Mutating an antibody Fv against a Corynebacterium N-acetyltransferase

The target is an N-acetyltransferase from Corynebacterium, or possibly one domain of it.

Target sequence: MTLVDKKNNDVSVSRNEAESRYEITYADAAKPAGFAEYLINDNDRIFYHTEIDDQFGGRGLASILVGEALKDTFPSGQVVVGLCPFVKGHVEKKGYDGAYRDGTKDDMAFIREMKR

Starting Fv, numbered sequentially along each chain: VH: QVQLPESGPRLVKPSETLSLTCSVSGESLSDDSNYVTWIRQHPGKGLEWIGNIYDPDNTYYSPSLKTRLTISIDTSKNQFYLRLNSATAADTAVYYCARKALLKNPSGVGRYVMAVWGQGTTVTVSS VL: DIVMTQSPLSLPVTPGEPASISCRSSQSYDNSKAPTLLDWYLQKPGQSPQLLIYLLSNRASGVPDRFSGSGSGTYFTLKISRVEAEDVGVYYCMQLLYYLRTFGQGTKVEIK

All structures and binding changes here are computational predictions, and none has been checked by experiment.

Round 1. Problem: The starting Fv is the template, the design each round builds on until another beats it. Its heavy-chain K104, in CDR-H3, forms a salt bridge with target D102. What does K104→T do? Solution: It is predicted to diminish binding greatly. Threonine makes no lasting contact, which suggests that lysine's reach and positive charge matter here.

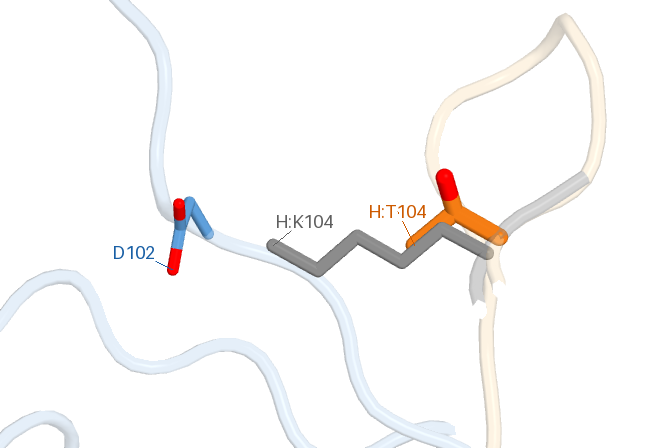
Heavy-chain K104→T beside target D102, with the old side chain gray, the new one orange and the target blue. Throughout, dashed lines are the polar contacts of just the one model drawn; a bond that most other predictions lack is treated as absent in the text.

Round 2. Problem: Light-chain Y99, in CDR-L3, rests against target F74 and P75 and hydrogen-bonds to the K71 backbone. How does Y99→F fare? Solution: Predicted binding is about unchanged, and the template stays. Phenylalanine keeps the packing without the hydrogen bond, so the hydroxyl seems dispensable.

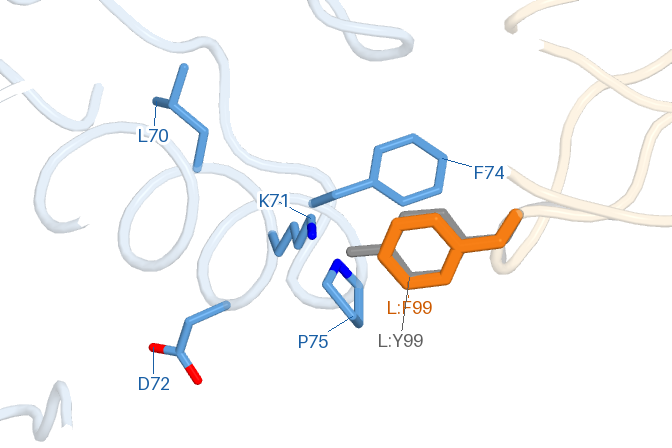
Light-chain Y99→F with target K71, F74 and P75.

Round 3. Problem: Light-chain A34, in CDR-L1, lies against target G77, while light-chain Y99 meets target K71, F74 and P75. What follows from A34→D/Y99→W? Solution: The pair comes out far behind in the prediction. The Fv cannot be placed reliably, so contacts offer no explanation; either larger residue might crowd the interface.

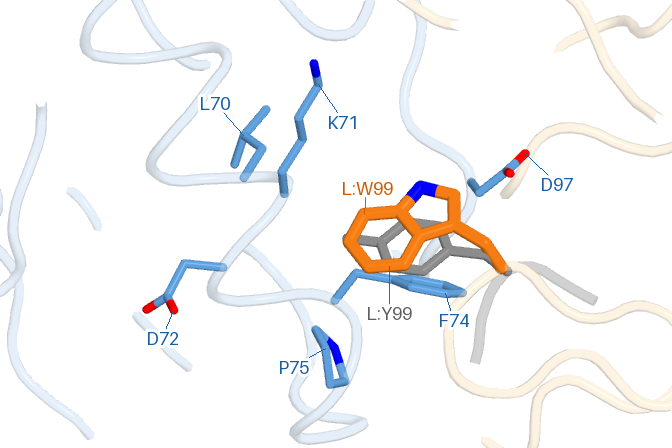
Light-chain Y99→W with target K71, F74, P75 and D97.

Round 4. Problem: Heavy-chain S33, in CDR-H1, grazes target K93, and light-chain P35, in CDR-L1, sits on target V79 and A99. What about S33→D/P35→Y? Solution: These mutations are predicted to diminish binding. Aspartate still only grazes K93. Tyrosine also reaches target G77, Q78 and G98, but light-chain Y29 loses its packing and light-chain N31 its bond to target N43. The ring may disturb its loop, though neither mutation is tested alone.

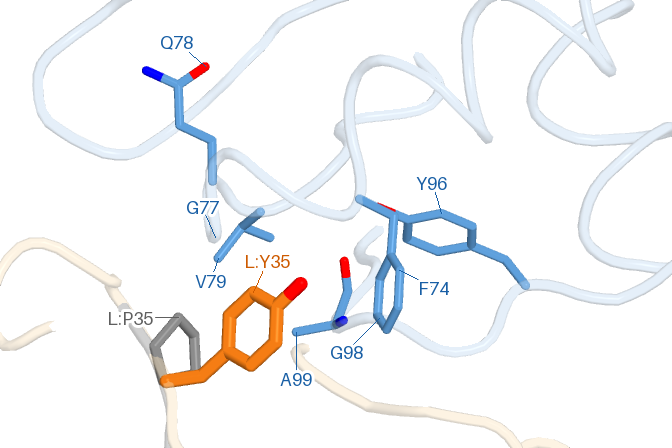
Light-chain P35→Y with target G77, Q78, V79, G98 and A99.

Round 5. Problem: Heavy-chain Y112, in CDR-H3, hydrogen-bonds to the target backbone at V91 and E92 and contacts V91 and G95. Light-chain Y99 meets target K71, F74 and P75. How does Y112→V/Y99→I compare? Solution: In the prediction it comes out behind. Valine touches target G95 and Y96, and isoleucine only brushes F74. Losing either tyrosine's interactions could be responsible.

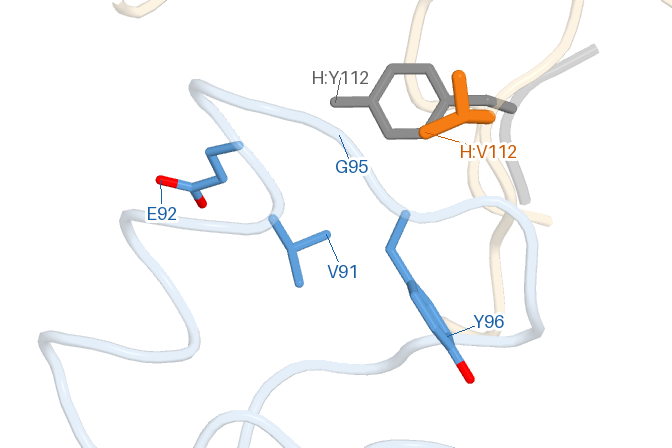
Heavy-chain Y112→V with target V91, E92, G95 and Y96.

Round 6. Problem: Heavy-chain Y54, in CDR-H2, covers target G95 and D97 and hydrogen-bonds to D97. Heavy-chain G110, in CDR-H3, bonds backbone to backbone with target Y100. What does Y54→A/G110→N do? Solution: It is predicted to diminish binding sharply. Asparagine preserves the backbone bond, whereas alanine has no stable contact. The missing tyrosine is the likelier cause, but the pair cannot prove it.

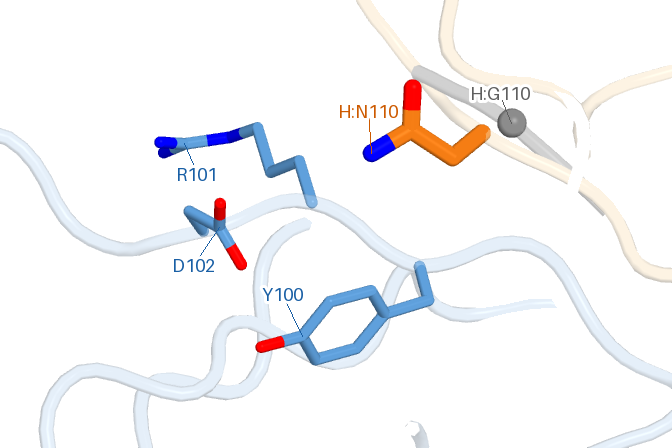
Heavy-chain G110→N with target Y100, R101 and D102.

Round 7. Problem: Heavy-chain G110 meets target Y100 through its backbone. What happens with G110→S? Solution: It comes out about level in the prediction and is not kept. Serine retains that bond and adds a side-chain hydrogen bond to the Y100 backbone. Heavy-chain V109 leaves target R101, perhaps cancelling the gain.

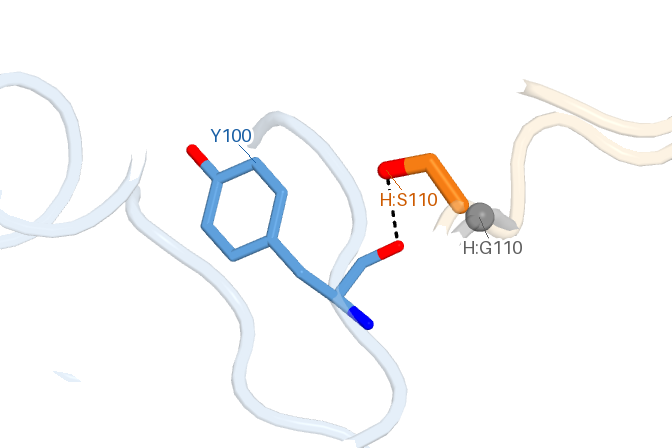
Heavy-chain G110→S with target Y100.

Round 8. Problem: Light-chain N31, in CDR-L1, hydrogen-bonds to target N43 and the S76 backbone. What is the effect of N31→L? Solution: The mutant comes out far behind in the prediction, with no dependable bound arrangement. Leucine is similar in size, but its side chain cannot hydrogen-bond, so the loop probably loses a polar anchor.

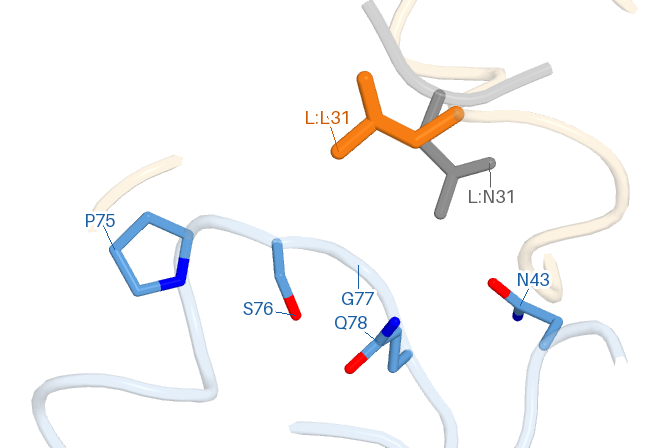
Light-chain N31→L with target N43 and S76.

Round 9. Problem: Light-chain A34 lies against target G77. How does A34→L fare? Solution: It is predicted to diminish binding greatly, and the Fv's position becomes uncertain. Packing against glycine means approaching the backbone closely, which plausibly leaves too little room for leucine or the earlier aspartate.

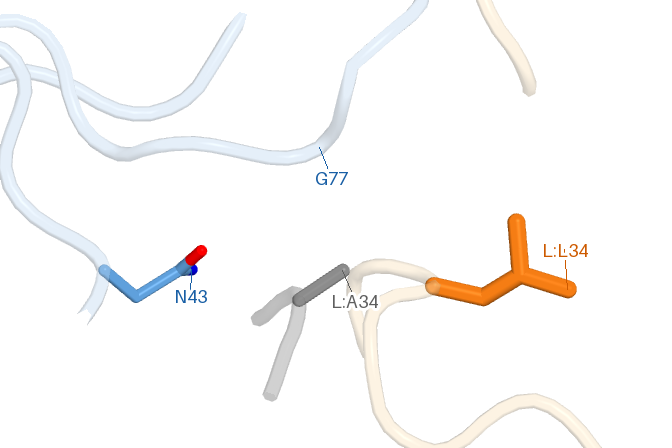
Light-chain A34→L, overlaid on the template's pose, with target N43 and G77.

Round 10. Problem: Heavy-chain N58, in CDR-H2, skims target K71, and light-chain L96, in CDR-L3, contacts target F74 and D97. What does N58→L/L96→Y bring? Solution: The prediction puts it behind the template. The new leucine finds no lasting partner, and tyrosine keeps D97 but loses F74. That lost hydrophobic contact may matter, although the mutations are not separated.

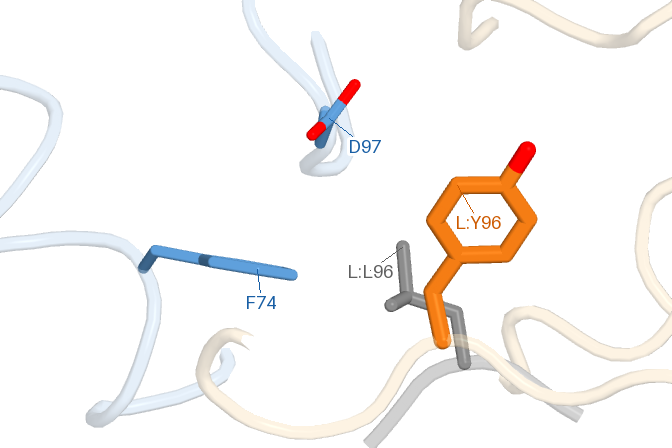
Light-chain L96→Y with target F74 and D97.

Round 11. Problem: Heavy-chain Y35, in CDR-H1, hydrogen-bonds to the target backbone from E92 to G95 and lies along K93 to G95. Light-chain A34 meets target G77. What about Y35→L/A34→G? Solution: Predicted binding hardly moves, and the template stays. Leucine rests on target K94 and G95, while glycine brushes N43 and G77. Unless the mutations offset each other, this tyrosine's hydrogen bonds seem to add little.

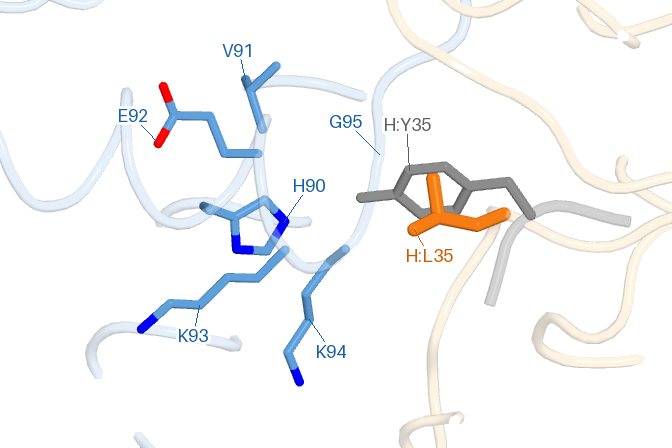
Heavy-chain Y35→L with target E92, K93, K94 and G95.

Round 12. Problem: Heavy-chain D55, in CDR-H2, grazes target K94, and heavy-chain Y112 bonds to the target backbone at V91 and E92. How does D55→N/Y112→I compare? Solution: It is predicted to diminish binding. Asparagine holds no contact, and isoleucine sits on target G95 and Y96 without the hydrogen bonds. Their loss may be the cost. Heavy-chain K104 gains a salt bridge to target E92 but also nears the like-charged K88.

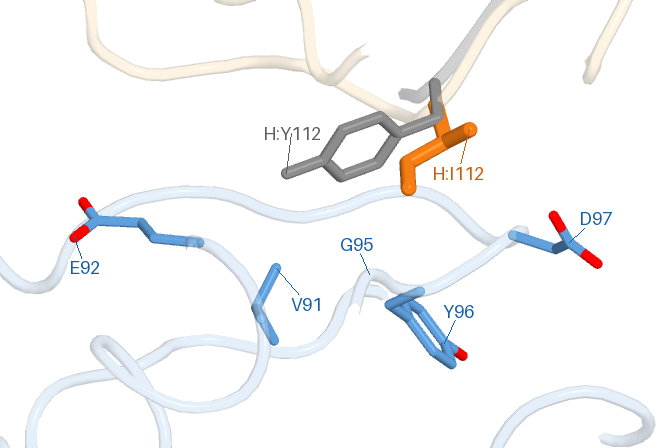
Heavy-chain Y112→I with target V91, E92, G95 and Y96.

Round 13. Problem: Heavy-chain R111, in CDR-H3, makes glancing contact with target D97 and G98. What does R111→M do? Solution: It is predicted to boost binding, and the mutant becomes the template. Methionine only brushes G98, but light-chain L37 now settles against target G98 and A99, while some packing at target D42 and P75 is lost. Removing a bulky, charged group that forms no salt bridge with the target may let neighbouring residues fit closer.

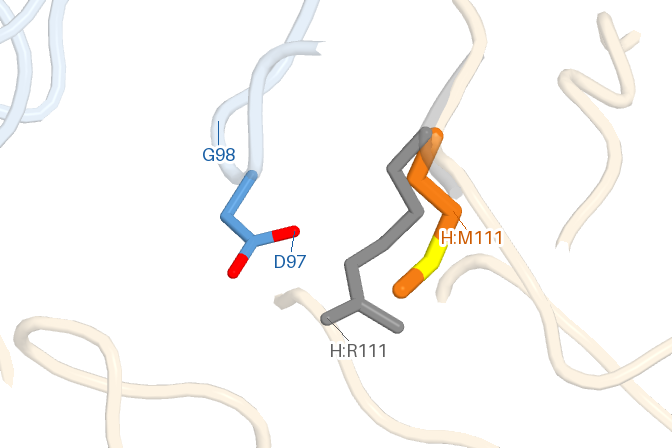
Heavy-chain R111→M with target D97 and G98.

Round 14. Problem: In this template, heavy-chain Y35 has no stable target contact, and light-chain Y98, in CDR-L3, rests on target P75. What follows from Y35→H/Y98→Q? Solution: The pair comes out ahead in the prediction, and both mutations join the template. Histidine skims target E92 to G95, and glutamine grazes F74. Heavy-chain N58 gains a hydrogen bond to the target K94 backbone, and light-chain Y99 reaches target D97. The benefit may therefore be indirect, and neither mutation can be credited alone.

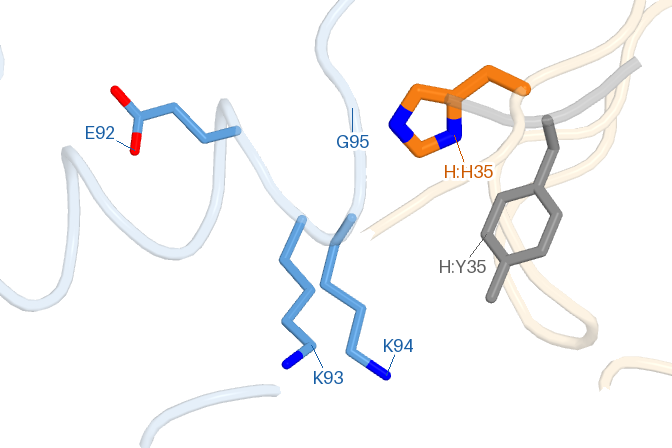
Heavy-chain Y35→H with target E92, K93, K94 and G95.

Round 15. Problem: Heavy-chain D32, in CDR-H1, brushes target K93. Heavy-chain Y112 touches target G95 and still bonds to the V91 and E92 backbone. How does D32→N/Y112→V fare? Solution: It comes out behind in the prediction. Asparagine has no lasting contact, valine scarcely reaches target Y96 and D97, and the previous round's gains at heavy-chain N58 and light-chain Y99 disappear. Every pair that replaces Y112 falls behind, which implicates that tyrosine without isolating it.

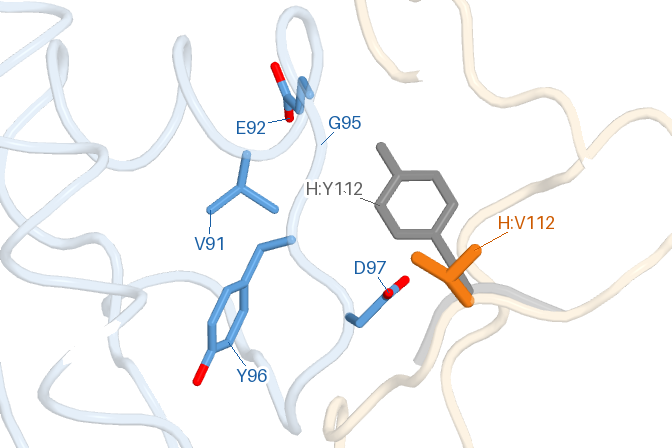
Heavy-chain Y112→V with target V91, E92, G95, Y96 and D97.

The best design carries heavy-chain Y35→H/R111→M and light-chain Y98→Q. It comes out far ahead of the starting Fv in the prediction, with a confidently modelled interface.

Final Fv: VH: QVQLPESGPRLVKPSETLSLTCSVSGESLSDDSNHVTWIRQHPGKGLEWIGNIYDPDNTYYSPSLKTRLTISIDTSKNQFYLRLNSATAADTAVYYCARKALLKNPSGVGMYVMAVWGQGTTVTVSS VL: DIVMTQSPLSLPVTPGEPASISCRSSQSYDNSKAPTLLDWYLQKPGQSPQLLIYLLSNRASGVPDRFSGSGSGTYFTLKISRVEAEDVGVYYCMQLLQYLRTFGQGTKVEIK

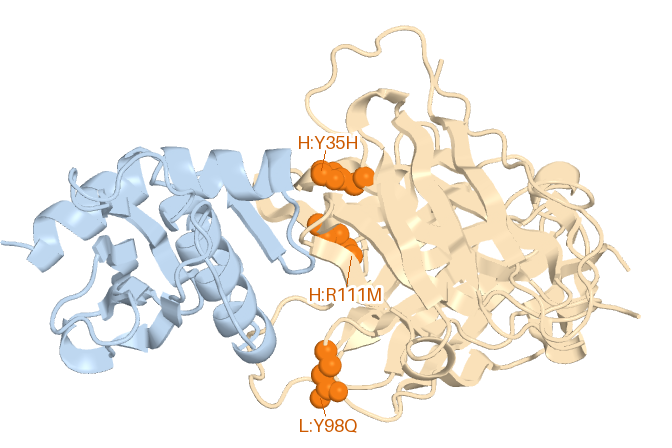
The final complex, with the target pale blue, the Fv pale orange and the mutated side chains as orange spheres.

On the heavy chain, the predictions favor a long, positive side chain at 104 facing target D102. Paired mutations also point to tyrosine at 54, against target G95 and D97, and at 112, reaching the target backbone at V91 and E92. Position 110 bonds to target Y100 through its backbone and accepts glycine or serine, while 111 does better with neutral methionine than with arginine.

On the light chain, they favor a hydrogen-bonding asparagine at 31 for target N43 and S76, and a small residue at 34 against target G77. Tyrosine or phenylalanine serves at 99 beside target F74. Less certainly, proline at 35 and leucine at 96 are preferable to tyrosine. Light-chain K33 and R101 form salt bridges with target D42 and D97, respectively, but are untested. Heavy-chain H35 and light-chain Q98 are favored as a pair.

The predictions argue against crowding CDR-L1, swapping its polar anchor for a hydrophobic residue, or shortening the heavy-chain side chains at 54, 104 and 112. The room for predicted gains appears to lie at loosely engaged positions, where a mutation may help other residues meet the target.